# Antibody Fv designs against a DNA packaging protein

Target, DNA packaging protein: MSVTTEDLKRALRISHNEDDAMLSAYLLTAKQFVISAVDQTLTDENFGDDPRFDFAVSLLAQHWYINRGVDGATYVPDSVVSMIQQLRGVDYATGK

Starting Fv, numbered sequentially along each chain: VH: QITLKESGPTLVKPTQTLTLTCTVSGFSLTDNRVHWIRQPPGKALEWLGVIFTNGYVVYNAAFMSRLTITKDNSKNQVVLTMNNMDPVDTATYYCARTAEFGVYLAYWGQGTLVTVSS VL: DIQMTQSPSSLSASVGDRVTITCKASQDILIWVAWYQQKPGKAPKLLIYDSSNRHTGVPDRFSGSGYGTDFTFTISSLQPEDIATYFCQQDSRLPYTFGQGTKLEIK

Computed backbone of the complex, before any changes:
Amino acid sequence: MSVTTEDLKRALRISHNEDDAMLSAYLLTAKQFVISAVDQTLTDENFGDDPRFDFAVSLLAQHWYINRGVDGATYVPDSVVSMIQQLRGVDYATGK
Amino acid sequence: QITLKESGPTLVKPTQTLTLTCTVSGFSLTDNRVHWIRQPPGKALEWLGVIFTNGYVVYNAAFMSRLTITKDNSKNQVVLTMNNMDPVDTATYYCARTAEFGVYLAYWGQGTLVTVSS
Amino acid sequence: DIQMTQSPSSLSASVGDRVTITCKASQDILIWVAWYQQKPGKAPKLLIYDSSNRHTGVPDRFSGSGYGTDFTFTISSLQPEDIATYFCQQDSRLPYTFGQGTKLEIK
Repeated sequence: MSVTTEDLKRALRISHNEDDAMLSAYLLTAKQFVISAVDQTLTDENFGDDPRFDFAVSLLAQHWYINRGVDGATYVPDSVVSMIQQLRGVDYATGK
Repeated sequence: QITLKESGPTLVKPTQTLTLTCTVSGFSLTDNRVHWIRQPPGKALEWLGVIFTNGYVVYNAAFMSRLTITKDNSKNQVVLTMNNMDPVDTATYYCARTAEFGVYLAYWGQGTLVTVSS
Repeated sequence: DIQMTQSPSSLSASVGDRVTITCKASQDILIWVAWYQQKPGKAPKLLIYDSSNRHTGVPDRFSGSGYGTDFTFTISSLQPEDIATYFCQQDSRLPYTFGQGTKLEIK
């Protein structure tokens, strides 16, 4: 995965560093969520720099950050689901 | 035209080993994973396992001790082997292929009924 | 393992009726549900994938919806040839698991 906390800050137009730890946690959690939704046997190494994977992770982390003070942010954004749909069924090398 | 066809014995005695062959046509086993599913008479379908394009297999834990799935890409064959058959293993056995995109099972063989009886 | 609980187990309806079958997953599976039609002695036939997408060649009267744990399959106007057993299946996680089925009969 090539998405960084700095990429996330640019997308969110954040110019300060006060939320860096929280953004890093959201990025990590979004990565695990997307991997699990695609194929629970994979790791981020399996995806390499696949732009669909990076995009899904970035959008989900942004969604959680934006909605962090709002109850009921339970749905995954449609664009994230659409990217997961495209990633499912791709035969990535497993266990290598 | 994409087809899958299950073949093998229709009658097996308890304790014997079942071997079923799924012969595929219209697609390559190097590009597509294949699943095995069974359906006991009048009951819900049970997923048995999947063989991935690279030969890796994931088994249903309930059957994993008795079950082996292998394939021969050049022969267009996927083989299910189940040891120590019991009358409760009486079922119609299917092989199925995923869609071109995604993991849902779009293509099914006609199935073969295997009866386990003395 | 993810349990799929389907309702009702059987259903009797008239030609032209709207038929609704529901399926509940034991955990959140987003949209990863497929719906199948199975006639006696035949292999399952895929109707709906990813909760709401109609498979190629499936008539418009068949539809699906749902997100998370609660999923619905609908036949908008029942036809005589729709006599079959219908069941849901989750493909979110291995092992794949199936609902127990709904036997649909015509009055």

All structures and binding effects described here are computed predictions that await experimental confirmation.

## The CDR3 loops and CDR-L1

Light-chain p.Leu94Gly is far inferior by the score to the starting design, which remains the current lead. Leu94, in CDR-L3, hydrogen-bonds through its backbone to target Gln40, and with glycine there is no reliably predicted complex. Glycine retains the backbone atoms for that bond, so the cause may be a looser loop or the missing side chain.

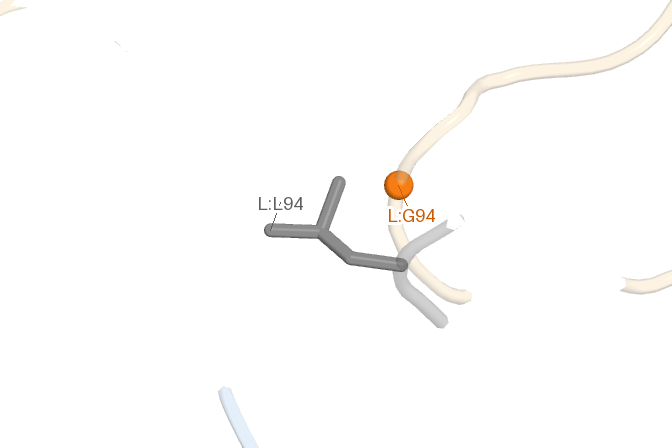
Light-chain p.Leu94Gly, with the old side chain gray and the new one orange; target residues, blue in close-ups, are too distant to appear here. Each close-up shows one of several predicted models, with close polar atoms joined by dashes; the text follows the consensus of the predictions, so the two can differ.

With heavy-chain p.Val103Asp, the design is greatly inferior by the score. Val103 in CDR-H3 rests against target Arg88, whereas the aspartate design has no dependable binding geometry. Although aspartate could in principle pair with arginine, this position seems to need nonpolar contact with it.

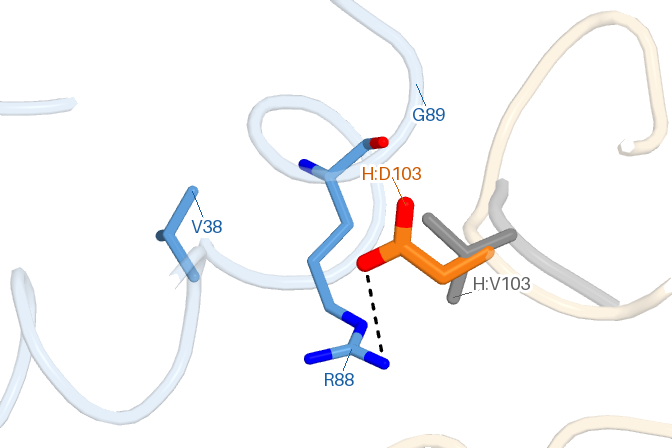
Heavy-chain p.Val103Asp with target Val38, Arg88 and Gly89.

The combination light-chain p.Leu30Val + p.Asp91Lys + p.Leu94Gln is far inferior by the score. In the lead's light chain, Leu30 lies against target Phe33, Asp91 forms a salt bridge and a backbone hydrogen bond with target Arg88, and Leu94 bonds to target Gln40. The mutant cannot be placed with confidence. Repulsion between the lysine and target Arg88 is plausible, but the three effects cannot be separated.

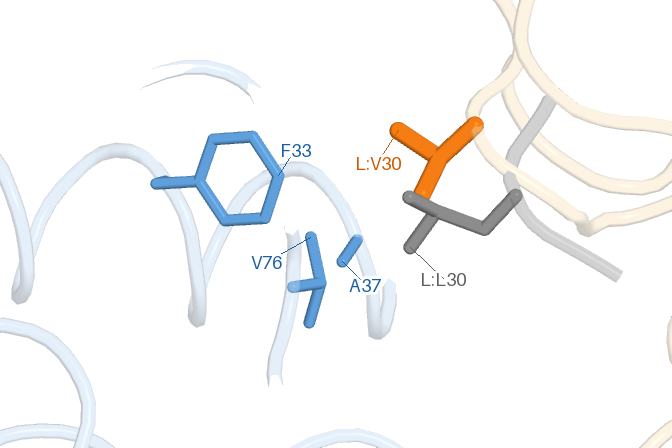
Light-chain p.Leu30Val with target Phe33, Ala37 and Val76.

Light-chain p.Ile31Ser + p.Trp32Tyr + p.Asp91Gln is inferior by the score, by a wide margin. In CDR-L1, Ile31 covers target Val81 and Gln85, while Trp32 meets target Ile84, Gln85 and Arg88. The mutations reduce this nonpolar surface and remove the charge that pairs with Arg88. No convincing complex emerges, and any of the three could be responsible.

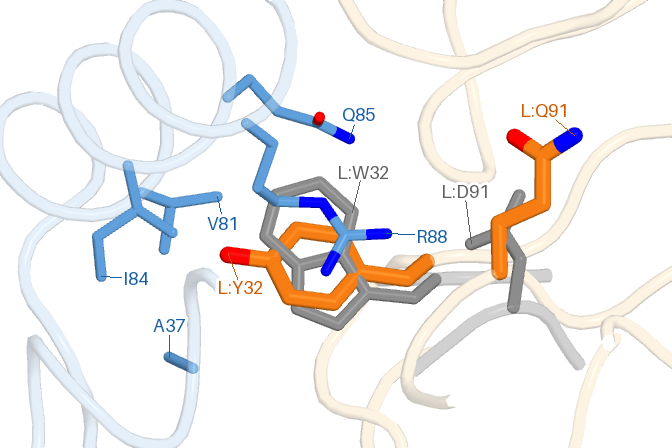
Light-chain p.Trp32Tyr + p.Asp91Gln with target Ala37, Val81, Ile84, Gln85 and Arg88.

Heavy-chain p.Val103Thr proves far inferior by the score. Threonine is close in shape to the valine that contacts target Arg88, but replaces a methyl group with a hydroxyl, and the predicted binding mode becomes uncertain. Together with the aspartate result, this suggests that polarity is poorly tolerated here even when size is preserved.

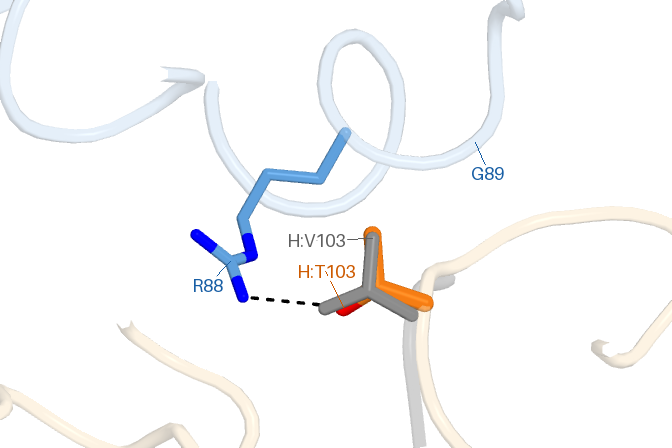
Heavy-chain p.Val103Thr with target Arg88 and Gly89.

The design carrying heavy-chain p.Gly102Ala is inferior by the score. Gly102 in CDR-H3 shares a backbone-to-backbone hydrogen bond with target Arg88, whereas alanine only grazes target Gly89. A new backbone hydrogen bond from light-chain Ser92 to target Arg88 apparently does not compensate. The added methyl group may keep the loop from approaching closely.

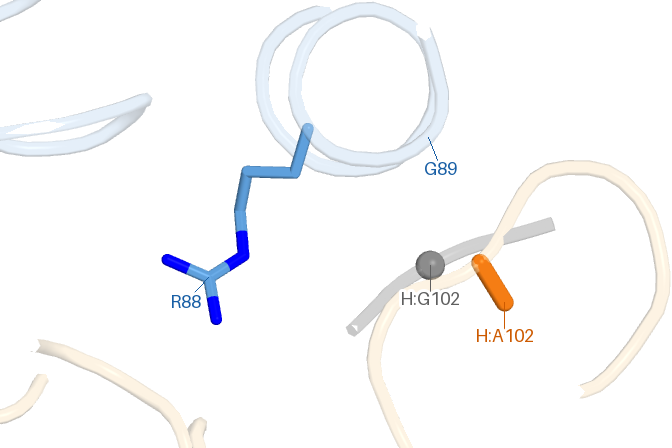
Heavy-chain p.Gly102Ala with target Arg88 and Gly89.

Light-chain p.Trp32Phe is superior by the score and becomes the current lead. Phenylalanine contacts target Ile84, Gln85 and Arg88, just as tryptophan does, so the contacts alone do not explain the gain. The smaller ring may fit more comfortably against this end of the target helix.

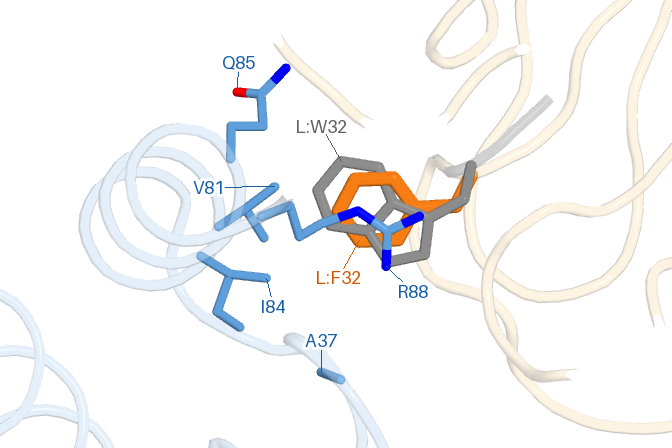
Light-chain p.Trp32Phe with target Ala37, Val81, Ile84, Gln85 and Arg88.

Against this new lead, heavy-chain p.Gly102Arg is far inferior by the score. Glycine now makes only light contact with target Arg88 and Gly89, and arginine merely brushes target Gln85, Gln86 and Gly89. The long side chain gains no firm partner, and its bulk, perhaps with its positive charge near target Arg88, probably disturbs the loop's fit.

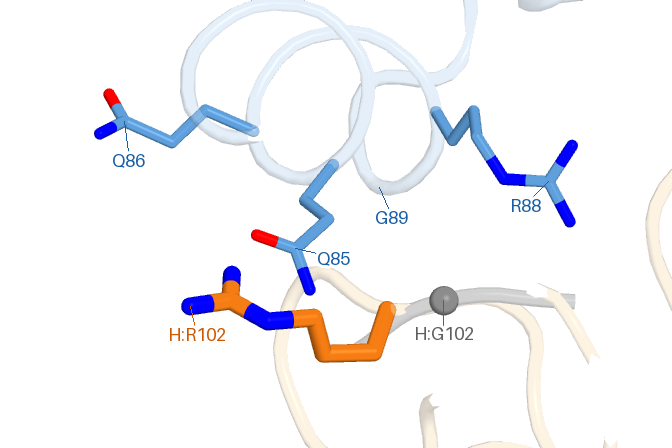
Heavy-chain p.Gly102Arg with target Gln85, Gln86, Arg88 and Gly89.

## CDR-H2, CDR-L3 and the target loops

Heavy-chain p.Tyr56Gln yields a design greatly inferior by the score. Tyr56 in CDR-H2 has only marginal contact with target Lys96, yet with glutamine the Fv has no well-defined position on the target. So slight a contact does not account for the result, although the ring might help to shape its own loop.

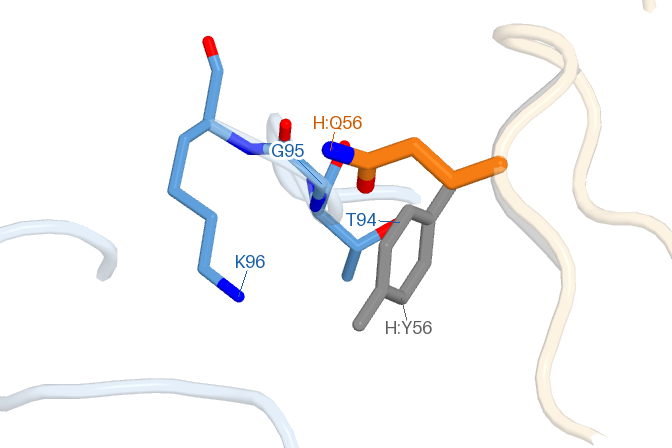
Heavy-chain p.Tyr56Gln, overlaid on the earlier design's pose, with target Thr94, Gly95 and Lys96.

On its own, light-chain p.Leu94Gln is inferior by the score. The backbone hydrogen bond to target Gln40 survives, and heavy-chain Phe52 gains contact with target Asp91, but light-chain Arg93 loses its hydrogen bond to target Ser36. Since glycine also fares poorly here, the nonpolar bulk of leucine may help to position CDR-L3.

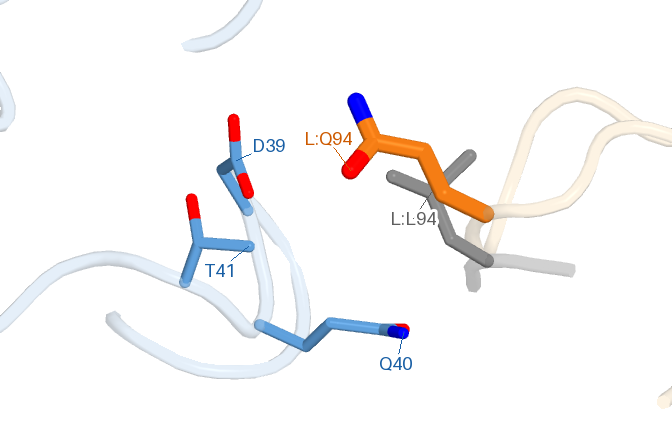
Light-chain p.Leu94Gln with target Asp39, Gln40 and Thr41.

Heavy-chain p.Phe52Tyr is far superior by the score and is carried forward alongside light-chain Phe32. In CDR-H2, phenylalanine scarcely reaches target Asp39, whereas tyrosine both rests against it and hydrogen-bonds to it. The added hydroxyl is a good donor for a carboxylate, and probably turns a glancing contact into a specific one while preserving the ring.

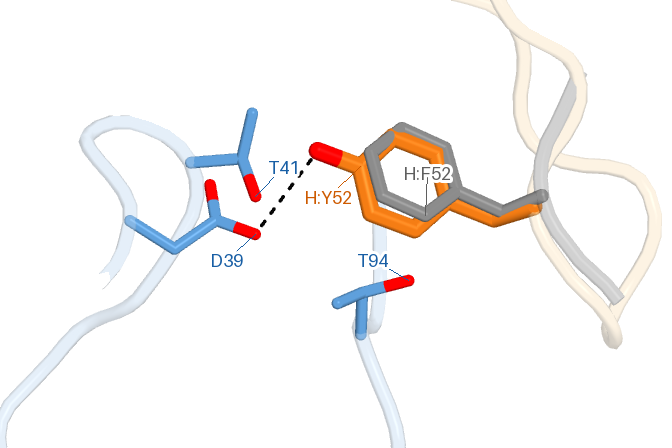
Heavy-chain p.Phe52Tyr with target Asp39, Thr41 and Thr94.

## Around target Arg88 and Asp91

With heavy-chain p.Asn32Arg, the design is about level with the current lead by the score, and the mutation is not kept. Asn32 in CDR-H1 has no consistent target contact. Arginine comes just within reach of target Asp91 without forming a salt bridge, while heavy-chain Thr53 loses its hydrogen bond and packing with that aspartate. A weak charge attraction may offset those losses.

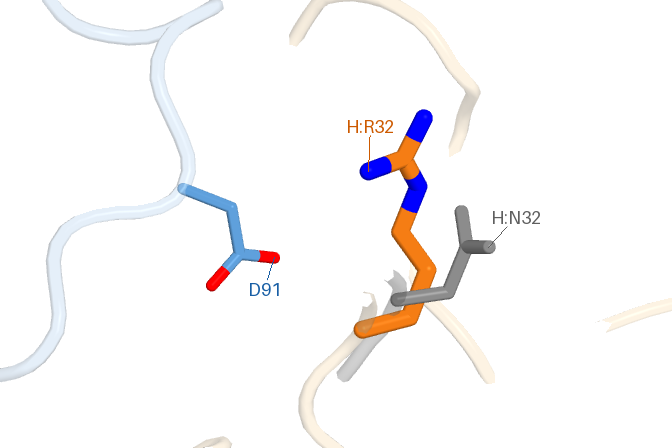
Heavy-chain p.Asn32Arg with target Asp91.

Heavy-chain p.Gly102Tyr is far inferior by the score. Glycine lightly touches target Arg88 and Gly89, and the large ring manages only a faint contact with Gly89. Small, charged and aromatic replacements all fall short, which suggests that the loop needs the minimal size or backbone freedom of glycine.

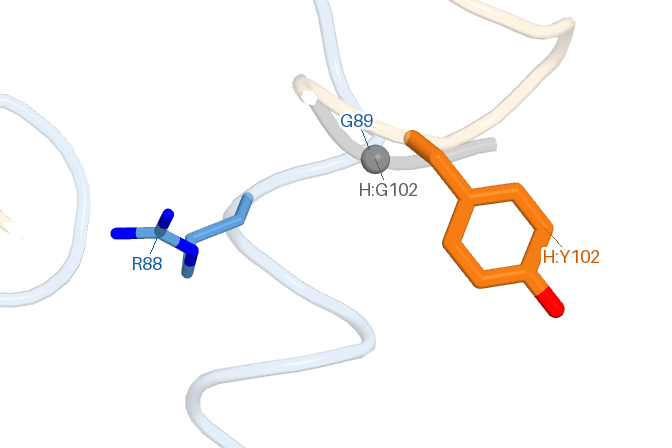
Heavy-chain p.Gly102Tyr with target Arg88 and Gly89.

By the score, light-chain p.Phe32Glu is greatly inferior to the current lead. The ring lies across target Ile84, Gln85 and Arg88, and its replacement leaves no trustworthy model of the complex. Glutamate might attract the arginine, but covering a charge beside isoleucine while giving up a flat nonpolar surface is likely to cost more.

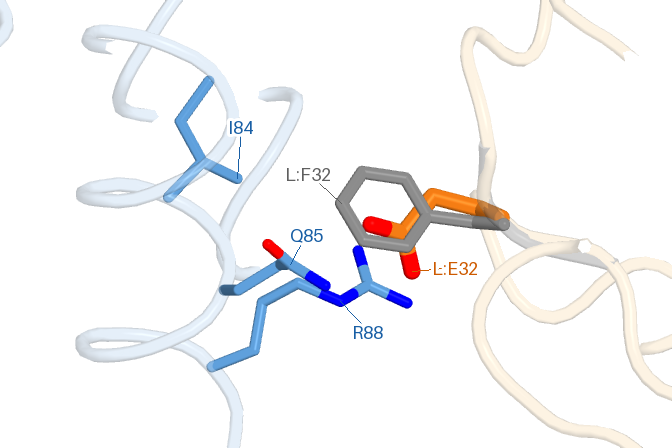
Light-chain p.Phe32Glu, overlaid on the earlier design's pose, with target Ile84, Gln85 and Arg88.

The design with heavy-chain p.Tyr56Phe + light-chain p.Phe32Leu + light-chain p.Asp91Pro is far inferior by the score. In the lead, heavy-chain Tyr56 only skims target Thr41 and Thr94, while light-chain Phe32 and Asp91 both engage target Arg88. No reliable arrangement is predicted for the mutant. Leucine removes the aromatic face, and proline removes the acid and constrains the backbone, but no single mutation can be blamed.

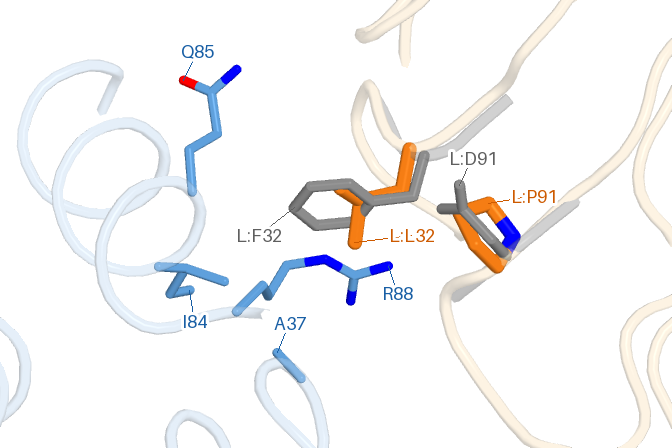
Light-chain p.Phe32Leu + p.Asp91Pro, overlaid on the earlier design's pose, with target Ala37, Ile84, Gln85 and Arg88.

## The target's C-terminal tail and preceding helix

The design with heavy-chain p.Asn54Lys + heavy-chain p.Phe101Gln + light-chain p.Arg93Gly is superior by the score and becomes the current lead. In CDR-H2, Asn54 hydrogen-bonds to the backbone of target Thr94, whereas Lys54 lies against target Lys96 and forms a backbone-to-backbone hydrogen bond with it. Heavy-chain Tyr52 also gains contact with that target lysine.

In CDR-H3, Gln101 grazes target Arg88, where Phe101 has no persistent contact. Light-chain Gly93 gives up the arginine's hydrogen bond to target Ser36 and most of its contact with target Gln40. Closer engagement of the tail may outweigh these losses, although none of the mutations is tested alone.

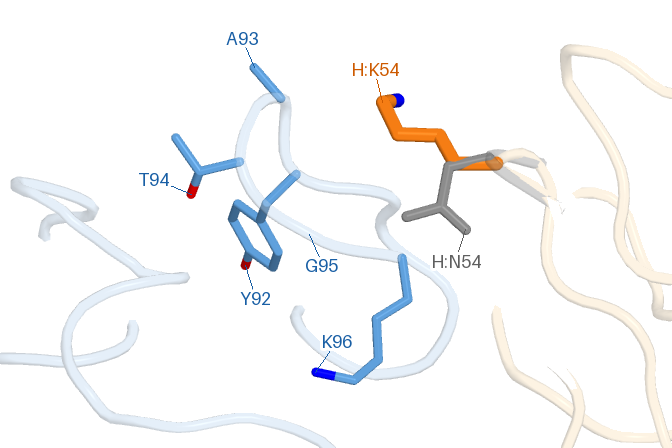
Heavy-chain p.Asn54Lys with target Tyr92, Ala93, Thr94, Gly95 and Lys96.

Light-chain p.Ile31Asn is far inferior by the score and is not retained. Isoleucine sits against target Val81 and Gln85, and asparagine exchanges that packing for a hydrogen bond to Gln85. Light-chain Phe32 also loses contact with target Ile84, and light-chain Tyr67 loses its hydrogen bond to the backbone of target Val76. The nonpolar side chain appears to help seat this whole region on the helix.

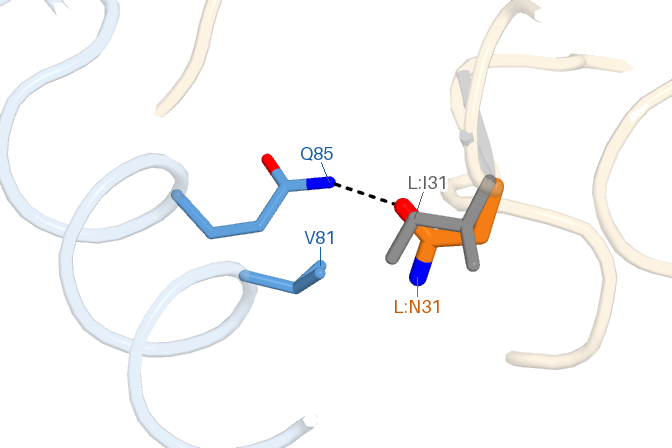
Light-chain p.Ile31Asn with target Val81 and Gln85.

## The interface as a whole

The best design combines heavy-chain p.Phe52Tyr + p.Asn54Lys + p.Phe101Gln with light-chain p.Trp32Phe + p.Arg93Gly. It is far superior to the starting design by the score, and its interface is predicted with confidence.

Best design: VH: QITLKESGPTLVKPTQTLTLTCTVSGFSLTDNRVHWIRQPPGKALEWLGVIYTKGYVVYNAAFMSRLTITKDNSKNQVVLTMNNMDPVDTATYYCARTAEQGVYLAYWGQGTLVTVSS VL: DIQMTQSPSSLSASVGDRVTITCKASQDILIFVAWYQQKPGKAPKLLIYDSSNRHTGVPDRFSGSGYGTDFTFTISSLQPEDIATYFCQQDSGLPYTFGQGTKLEIK

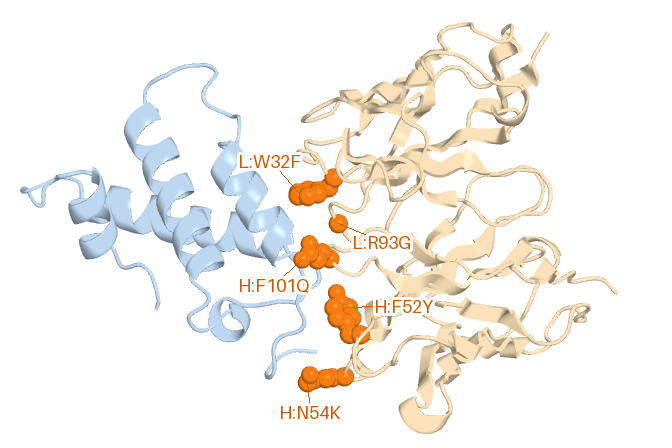
The whole final complex, with the target pale blue, the binder pale orange and side chains that differ from the start as orange spheres.

The predictions favor a binder that surrounds target Arg88. Light-chain Asp91 supplies an acid, light-chain Phe32 an aromatic face, heavy-chain Val103 a small nonpolar side chain and heavy-chain Gly102 a close backbone approach. The case for the acid rests on its modelled salt bridge, since it is replaced only in combinations.

Nearby, the models favor nonpolar light-chain residues, with Ile31 against target Val81 and Gln85, and Leu30 against target Phe33 and Val76. Light-chain Asp50 and framework Tyr67 add hydrogen bonds to target Gln85 and the Val76 backbone, respectively.

At target Asp39, the predictions favor a hydrogen-bond donor on a ring, heavy-chain Tyr52. It is joined by a salt bridge from heavy-chain Arg33, which pairs with target Asp91 in the starting design. Light-chain Leu94 holds target Gln40, heavy-chain Thr53 contacts target Asp91, and heavy-chain Tyr52, Lys54 and Tyr56 gather around target Lys96.

In the heavy chain, the predictions argue against added bulk at position 102, polarity at 103 and glutamine in place of the ring at 56. In the light chain, they disfavor asparagine at 31, glutamate at 32 and glycine or glutamine at 94. Overall, they favor adding a hydrogen bond while keeping the existing packing over trading that packing for a polar contact.